# Shaping a nanobody against Squamosa promoter-binding protein 15

Target, Squamosa promoter-binding protein 15 (possibly a single domain): MSWVANVMISVDAADSATVETLSEWLRTDAPRRARPDVHGVGFLKLLTSPESNQWGGWKHPECEVWAGALNHADLDALKQRVFEMPWREPNQVQLLVMDQEEGFFRMWMIRGGELRQFAPLQPNEEDEGFYLG

Starting nanobody: ELQLVESGGGLVQAGGSLTVSCAASGFTFGITTMGWSRQAPGKERELVAAIDDDGKTNYADTVKGRFTISRDNAKNTLYLQMNSLKPEDTAMYYCAAIRRLLEGDDVVFRRYWGQGTQVTVSG

Folding the sequences together gives this model.
């Protein structure tokens, strides 16, 4: 049974080489969730390059986004590796992860010497407008 | 109680070499990713090198080929060998430990710092 994590990372353009290093680590060294003695879970591809033509619209993107579908990735190891990288602009790092079991993206950012999840405020179901759309 | 104590900083001429070290206590050193960060006056702290528990290293582009991070797990000591030093390397150098924490159900990764050791490269 495969176990897929869909990953996107947005960074400052000055950090393109750092993402390449992260992508190579994913390919060769990253541990697998159920088999930590097995290494390699995938790689990231730059989506916002002019050559990829995968970032739609009529303007050049003002962001640098890399993405990949990773196989059996240990997500704590991925998050720790992202936190360890020598980012030129750590405040611009946005890591989005959709684990197969969840079906939605969670966002992780670096703030105040920490990597933490940032999520939308959870609606309070007792608020009058919650169910009225 | 986590403690990180850096030493070995000083004044060095450009082109010279220096090794700084970090004595660590209060946590299981051998399973902890360790690193060195630096902060020059008026600039934000930046990570320059990291080493994980398997000994795998990663370096900022500005120091690749010149700096070497290493660890001695028997002595709970982290090292940074700095060669071909440039005036731009002048900074306070901080030992860092990366810890995994739980806040409720959420995993948080946090970096803990020592007090730093000053490296000044002249000329």
């Amino acid at each position: 049974m495969s176990w897929v994590a869909n990953v996107m990372i947005s960074v400052d353009a000055a950090d393109s080489a750092t993402v390449e290093t992260l992508s190579e680590w994913l390919r060769t060294d990253a541990p697998r969730r159920a088999r930590p003695d097995v290494h390699g879970v995938g790689f990231l591809k730059l989506l916002t390059s002019p050559e990829s033509n995968q970032w739609g619209g009529w303007k050049h993107p003002e962001c640098e986004v890399w993405a990949g579908a990773l196989n059996h990735a240990d997500l704590d190891a991925l998050k720790q590796r992202v936190f360890e990288m020598p980012w030129r602009e750590p405040n611009q790092v946005q890591l989005l992860v959709m684990d197969q079991e969840e079906g939605f993206f969670r966002m992780w950012m670096i703030r105040g010497g920490e990597l933490r999840q940032f999520a939308p405020l959870q609606p309070n179901e007792e608020d009058e407008g919650f169910y009225l759309g | 109680e986590l403690q990180l104590v850096e030493s070995g900083g000083g004044l060095v001429q450009a082109g010279g070499s220096l090794t700084v070290s970090c004595a660590a206590s209060g946590f299981t050193f051998g399973i902890t990713t360790m690193g060195w960060s630096r902060q020059a006056p008026g600039k934000e702290r930046e990570l320059v090198a990291a080493i994980d528990d398997d000994g795998k290293t990663n370096y900022a582009d500005t120091v690749k080929g010149r700096f070497t991070i290493s660890r001695d797990n028997a002595k709970n000591t982290l090292y940074l060998q700095m060669n071909s030093l440039k005036p731009e390397d002048t900074a306070m150098y901080y030992c860092a430990a990366i810890r995994r924490l739980l806040e409720g159900d959420d995993v948080v990764f946090r970096r803990y710092w020592g007090q730093g050791t000053q490296v000044t490269v002249s000329g």

The target site has a helical part, including Asp76, Lys79, Gln80, Phe83 and Glu84, and a strand carrying Glu114, Leu115 and Arg116. The nanobody's third binding loop, CDR3, spans both, while CDR1, CDR2 and the framework add further contacts. Residues are numbered sequentially along each chain, not by an antibody scheme.

All structures and binding outcomes here are computer predictions, not measurements. Each trial makes one or more replacements in the parent sequence, the best nanobody up to that point, and is compared with it.

## Trial 1: Positions 58, 108, 109 and 111

How does a variant combining p.Asn58Gln, p.Val108Lys, p.Phe109Tyr and p.Arg111Val stack up against the parent sequence?

Result: Far behind it in predicted binding. In the parent's CDR3, Val108 rests against target Glu114 and Arg116, Phe109 sits among target Lys79, Gln80, Phe83 and Leu115, and Arg111 meets target Phe83 and Gly113. Asn58, in CDR2, only grazes the target. The variant has no reliable bound structure and is dropped, though no single replacement can be blamed.

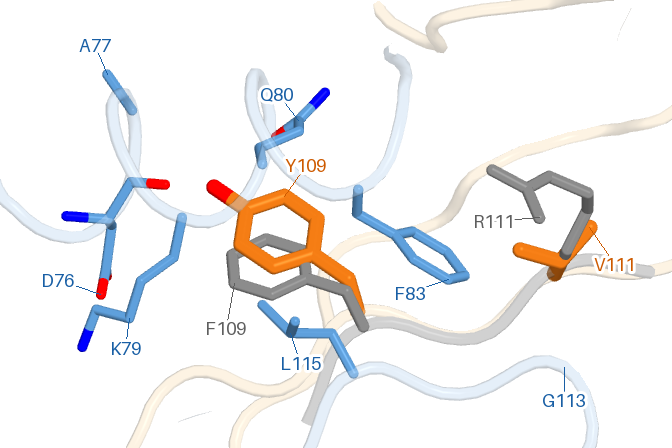
The p.Phe109Tyr and p.Arg111Val replacements (old side chains gray, new orange) are overlaid on the parent's pose, with target residues including Lys79, Phe83 and Leu115 in blue. Dashes in these pictures mark polar contacts in a single prediction; the description keeps to bonds found in a majority of the models.

## Trial 2: Position 101

How would p.Leu101Arg change the binder's engagement with the target?

Result: It greatly weakens predicted engagement. Leu101 lies in CDR3 and has no lasting contact with the target, yet the arginine variant cannot be placed with confidence. The contacts do not explain this loss, and the parent sequence stands.

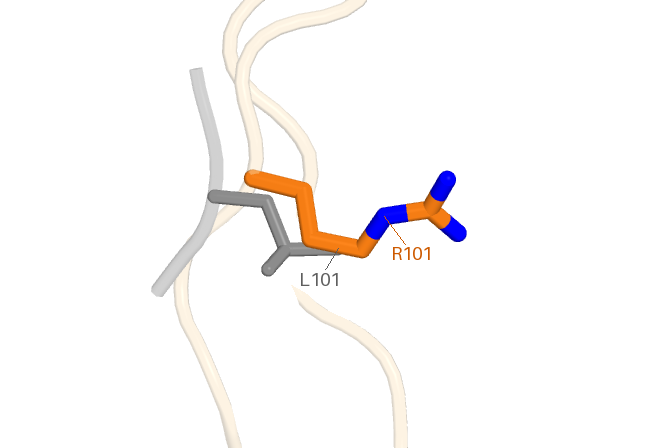
The p.Leu101Arg replacement is shown with no target residue close enough to draw.

## Trial 3: Position 33

What is the expected binding outcome of p.Thr33Gln?

Result: Probably much diminished binding. Thr33, in CDR1, hydrogen-bonds to target Gln80 and Glu84 and lies against the latter. With glutamine, no dependable complex emerges. Glutamine can also form hydrogen bonds, but it may be too long for a position so close to the helix. Threonine stays.

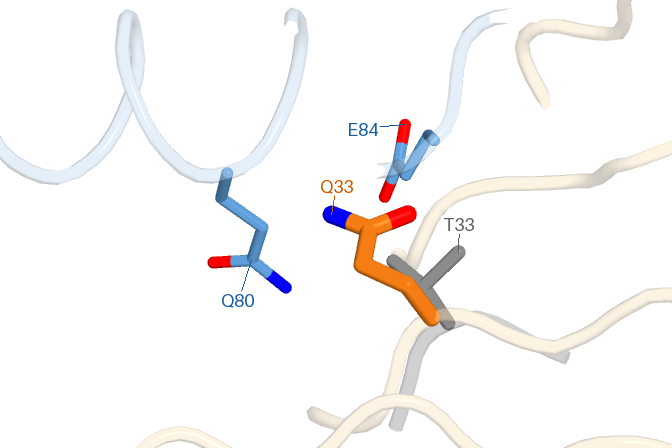
The p.Thr33Gln replacement appears beside target Gln80 and Glu84.

## Trial 4: Position 110

Does p.Arg110Ser improve complementarity with the target?

Result: Yes, predicted binding improves. Arg110, in CDR3, forms a salt bridge with target Glu114 but also sits near the positive charge of target Arg116. Serine stays against Glu114 and hydrogen-bonds to it, so relief from repulsion plausibly outweighs the lost salt bridge. Elsewhere, binder Ile98 gains contact with target Gln80, and binder Arg111 loses its backbone hydrogen bond to target Gly113. This variant becomes the parent sequence.

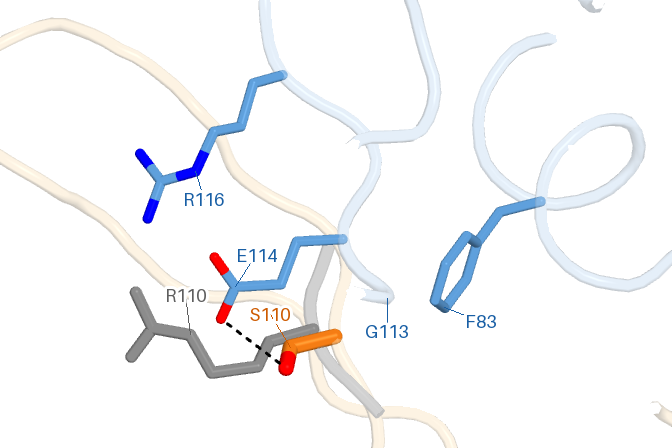
The p.Arg110Ser replacement is shown with target Phe83, Gly113, Glu114 and Arg116.

## Trial 5: Position 108

What happens to binding in the p.Val108His variant?

Result: It is predicted to fall sharply. Binder Val108 lies against Glu114 and Arg116 on the target strand, whereas the histidine variant finds no convincing placement. A compact, branched side chain may fit against these long residues better than a polar ring does. Valine is retained.

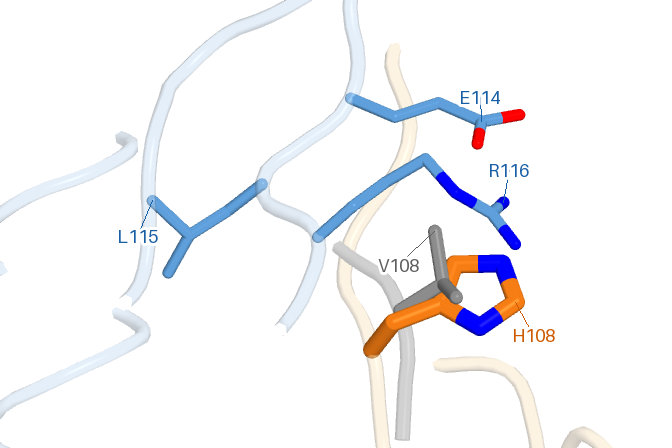
The p.Val108His replacement appears with target Glu114, Leu115 and Arg116.

## Trial 6: Position 110

In short, what is the expected effect of p.Ser110Leu on binding?

Result: It is expected to diminish binding greatly. Leucine's side chain cannot reproduce serine's hydrogen bond to target Glu114, and the modelled complex becomes uncertain. Size alone is an unlikely cause, since the longer arginine is accommodated in the starting design. This charged patch more probably prefers a polar partner, and serine remains.

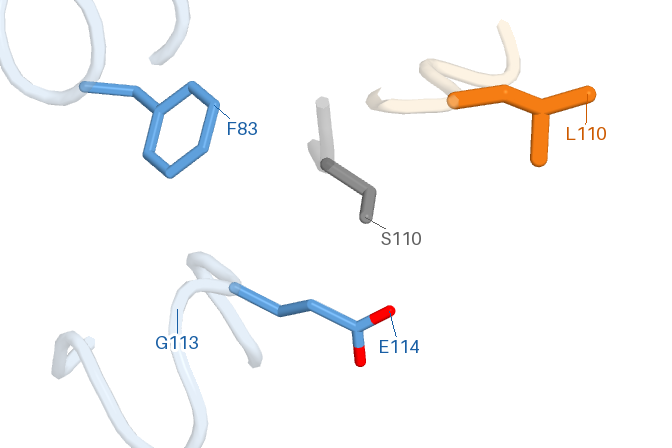
The p.Ser110Leu replacement is overlaid on the parent's pose near target Phe83, Gly113 and Glu114.

## Trial 7: Position 103

How does the p.Glu103Trp variant compare with the parent sequence on binding?

Result: It is predicted to trail far behind. Glu103, in CDR3, forms a salt bridge with target Arg116, although in the starting design it also lies near the like-charged target Glu114. Tryptophan removes the charge and adds a bulky ring, and either could explain why no trustworthy pose is found. The replacement is discarded.

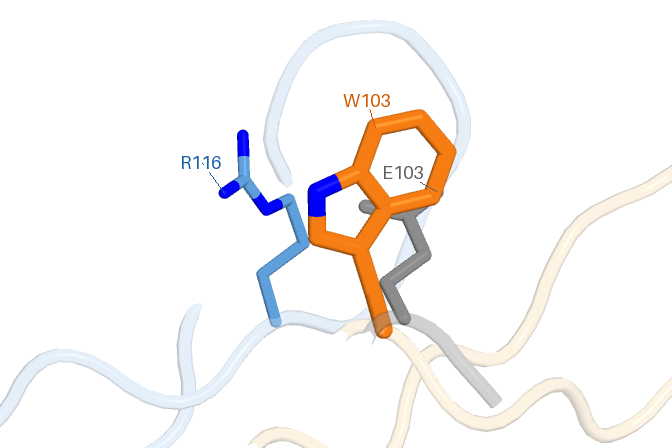
The p.Glu103Trp replacement is shown beside target Arg116.

## Trial 8: Position 31

How would p.Ile31Asp alter engagement with the target?

Result: It strengthens predicted engagement. Neither isoleucine nor aspartate at this CDR1 position touches the target consistently, so the contacts offer no explanation. Exchanging a hydrophobic side chain for a charged one might act indirectly on the loop. Asp31 joins Ser110 in the parent sequence.

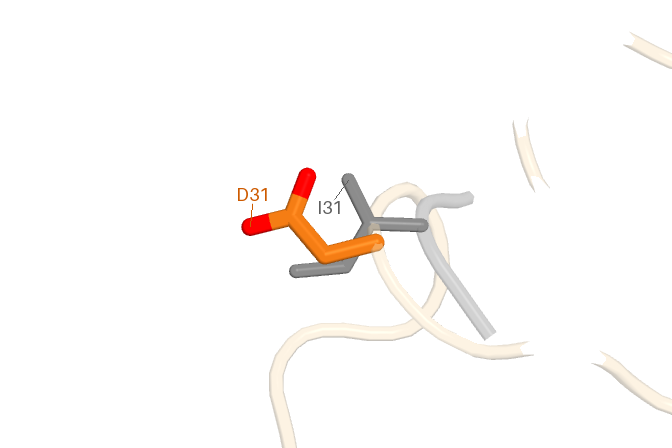
The p.Ile31Asp replacement is shown without target residues, as none is near enough to draw.

## Trial 9: Position 109

What binding outcome is expected from p.Phe109Val?

Result: Binding is expected to be far weaker. Binder Phe109 links the two parts of the site, touching target Lys79, Gln80 and Phe83 on the helix and Leu115 on the strand. Its backbone also hydrogen-bonds with that of target Leu115. The variant has no well-defined binding mode, probably because valine cannot fill the space the ring occupies. Phenylalanine stays.

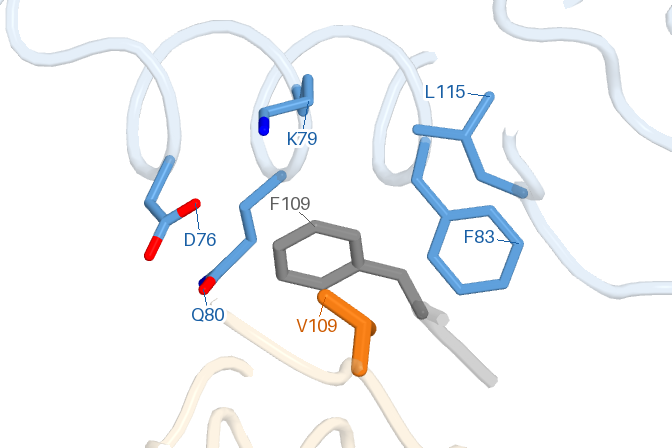
The p.Phe109Val replacement is overlaid on the parent's pose among target Asp76, Lys79, Gln80, Phe83 and Leu115.

## Trial 10: Position 98

Does p.Ile98Lys make the interface more complementary?

Result: No, predicted binding worsens greatly. Ile98, in CDR3, presses against target Gln80, Phe83 and Glu84. Lysine might seem a good partner for that glutamate, but the variant cannot be positioned reliably. The likely costs are the loss of branched hydrophobic packing and a charge placed beside the target's aromatic ring. The parent sequence is unchanged.

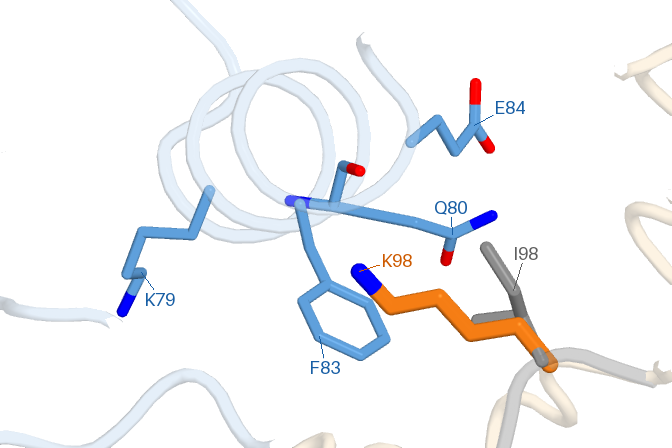
The p.Ile98Lys replacement is overlaid on the parent's pose with target Lys79, Gln80, Phe83 and Glu84.

## Trial 11: Position 107

What happens to binding with p.Val107Ile?

Result: It is predicted to stay about the same. Val107, in CDR3, only brushes target Trp108 and Leu115, and isoleucine makes similarly faint contact with target Asp76 and Leu115. The extra carbon apparently finds little to hold on to, and the replacement is not kept.

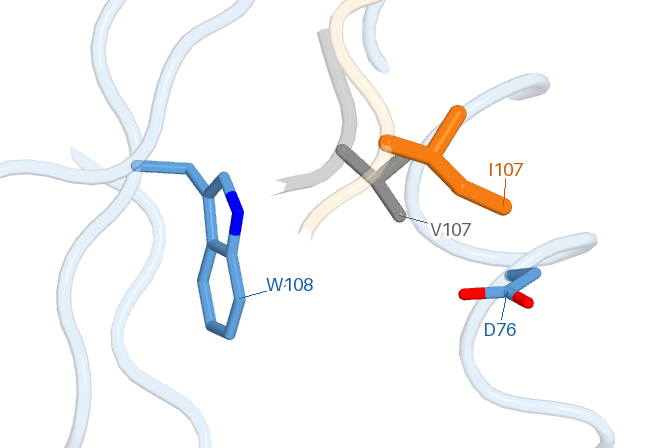
The p.Val107Ile replacement appears with target Asp76 and Trp108.

## Trial 12: Position 110

Briefly, what effect should p.Ser110Arg have on binding?

Result: It is expected to diminish binding. Arginine trades serine's hydrogen bond for a salt bridge with target Glu114 and again approaches target Arg116. Binder Arg111 recovers its backbone bond to target Gly113, while binder Ile98 loses touch with target Gln80. This mirrors trial 4 and supports the idea that the salt bridge does not repay the neighboring repulsion. Serine is retained.

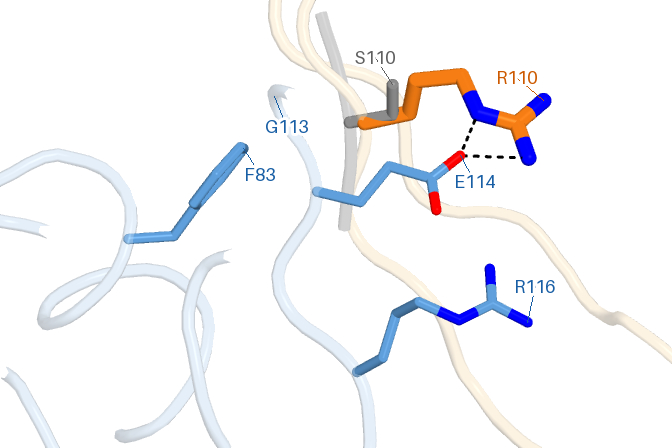
The p.Ser110Arg replacement is shown with target Phe83, Gly113, Glu114 and Arg116.

## Trial 13: Position 109

How does the p.Phe109Asn variant stack up against the parent sequence?

Result: Far behind it in modelled binding. Asparagine puts a small polar amide where the binder's ring meets target Lys79, Gln80, Phe83 and Leu115, and no credible complex results. Together with trial 9, this suggests that smaller side chains fall short here whether polar or hydrophobic. Phe109 remains.

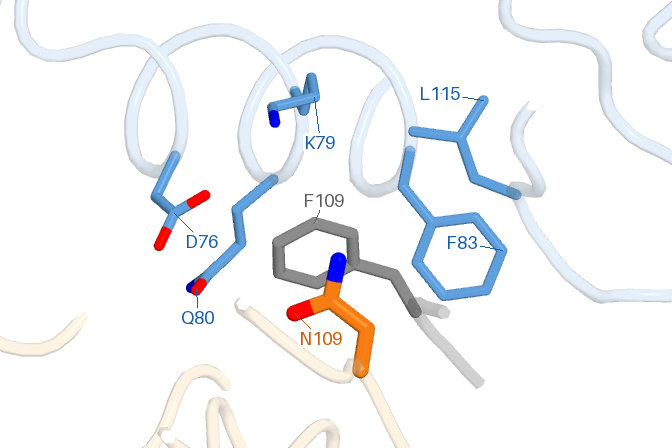
The p.Phe109Asn replacement is overlaid on the parent's pose among target Asp76, Lys79, Gln80, Phe83 and Leu115.

## Trial 14: Position 111

How would p.Arg111Trp change the binder's engagement?

Result: It strengthens predicted engagement. Binder Arg111 leans on target Phe83 and hydrogen-bonds to its backbone. Tryptophan gives up that bond but keeps the packing, and its broad ring plausibly suits an aromatic neighbor.

The benefit may also come from shifts elsewhere. Binder Asp52 gains a salt bridge with target Arg81, and binder Asp106 gains one with target Lys79 plus a hydrogen bond to target Trp108. Binder Ser110, however, loses its hydrogen bond to target Glu114. Trp111 enters the parent sequence.

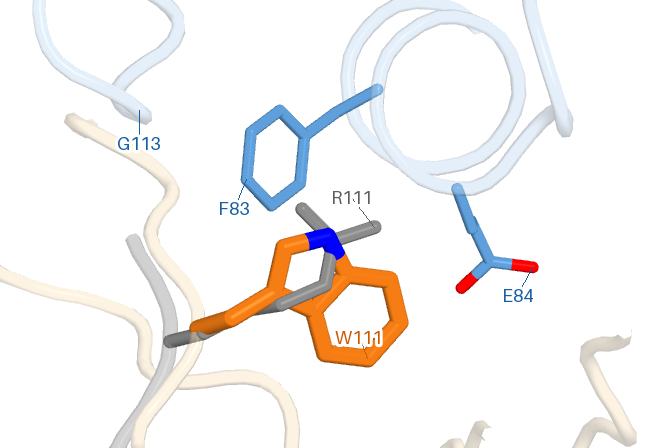
The p.Arg111Trp replacement appears with target Phe83, Glu84 and Gly113.

## Trial 15: Position 107

What is the expected binding outcome of p.Val107Thr?

Result: Predicted binding is essentially unchanged. Valine only skims target Asp76 and Leu115, while threonine hydrogen-bonds to Asp76 and, through its backbone, to target Lys79. Meanwhile, binder Asp106 loses a hydrogen bond to target Gln117, and binder Ser110 no longer rests on target Glu114. The gains and losses may cancel, and the parent sequence stands.

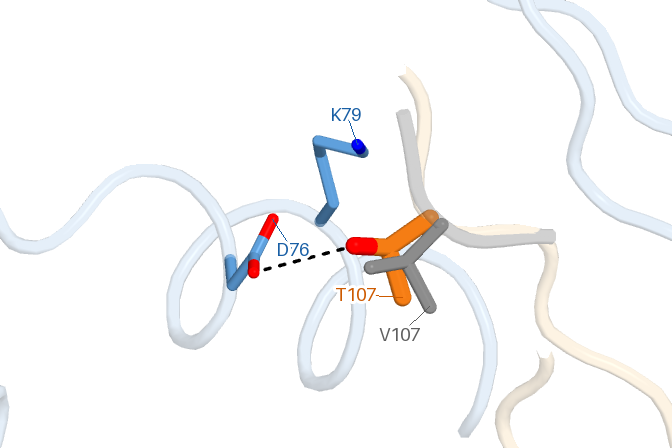
The p.Val107Thr replacement is shown beside target Asp76 and Lys79.

## Trial 16: Position 58

Does p.Asn58Ile improve complementarity at the interface?

Result: No, predicted binding worsens. In this parent sequence, CDR2's Asn58 lies against target Met85 and Pro86. Isoleucine keeps those contacts and also reaches target Arg81, but that arginine loses its salt bridge with binder Asp52. The added packing seems a poor exchange for the charge pair, and asparagine stays.

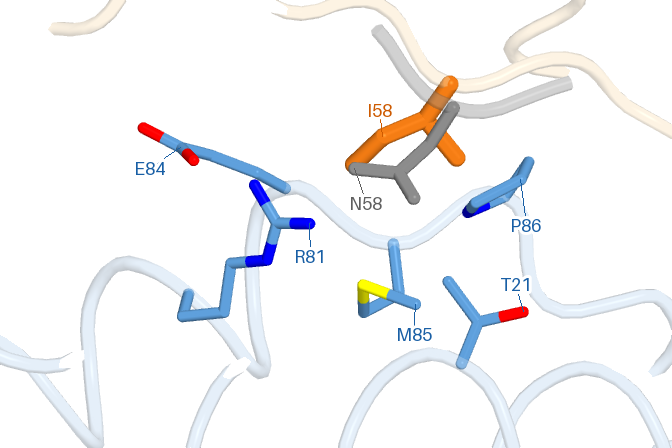
The p.Asn58Ile replacement appears with target Thr21, Arg81, Glu84, Met85 and Pro86.

## Trial 17: Positions 98, 100, 101 and 107

What happens to binding when p.Ile98Val, p.Arg100Ser, p.Leu101Arg and p.Val107Thr are combined?

Result: It is predicted to go up, and all these CDR3 replacements are kept. Val98 still touches target Gln80 and Phe83 but no longer Glu84, and Ser100 gives up arginine's salt bridge with target Asp76. Where leucine had no lasting contact, Arg101 forms a salt bridge with target Glu114, albeit near target Arg116. Thr107 turns a faint contact with target Asp76 into packing and a hydrogen bond, and its backbone bonds to target Lys79. Binder Asp106 exchanges a hydrogen bond to target Gln117 for packing against it.

No single replacement can take the credit. Alone, p.Leu101Arg is strongly unfavorable in trial 2 and p.Val107Thr is neutral in trial 15, so the surrounding sequence appears to matter.

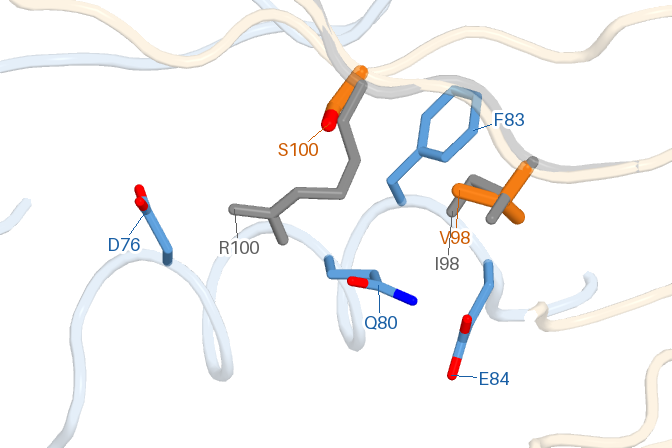
The p.Ile98Val and p.Arg100Ser replacements are shown with target Asp76, Gln80, Phe83 and Glu84.

## Which design comes out best?

The variant from trial 17 is the overall best: ELQLVESGGGLVQAGGSLTVSCAASGFTFGDTTMGWSRQAPGKERELVAAIDDDGKTNYADTVKGRFTISRDNAKNTLYLQMNSLKPEDTAMYYCAAVRSRLEGDDTVFSWYWGQGTQVTVSG

It carries p.Ile31Asp, p.Ile98Val, p.Arg100Ser, p.Leu101Arg, p.Val107Thr, p.Arg110Ser and p.Arg111Trp. Its predicted binding is far better than the starting nanobody's, and its interface is modelled with confidence.

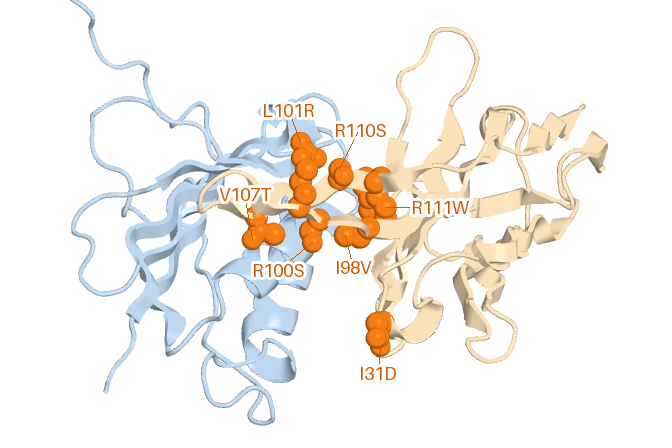
The whole final complex shows the target in pale blue and the binder in pale orange, with side chains that differ from the start as orange spheres.

## What does this target want from a binder?

The predictions favor a hydrophobic cluster around target Phe83, made of binder Phe109, Trp111 and a branched residue, isoleucine or valine, at position 98. Along the target strand, they favor the binder's compact Val108, a small polar residue at 110, and Glu103 opposite target Arg116.

Polar contacts surround this center. The short binder Thr33 bonds to target Gln80 and Glu84, and binder Asn58 leaves Asp52 paired with target Arg81. Binder Lys56 and Asp106 pair with target Asp29 and Lys79 respectively, although neither is tested by replacement. Binder Asp31 is favored without a steady contact, while Arg101 and Thr107 are supported only as part of a combination.

The predictions argue against shrinking binder Phe109, placing lysine at 98, introducing the bulkier residues tried at 33, 103 and 108, or using leucine or arginine at 110. They also discourage extra packing that costs a nearby salt bridge, as isoleucine does at 58.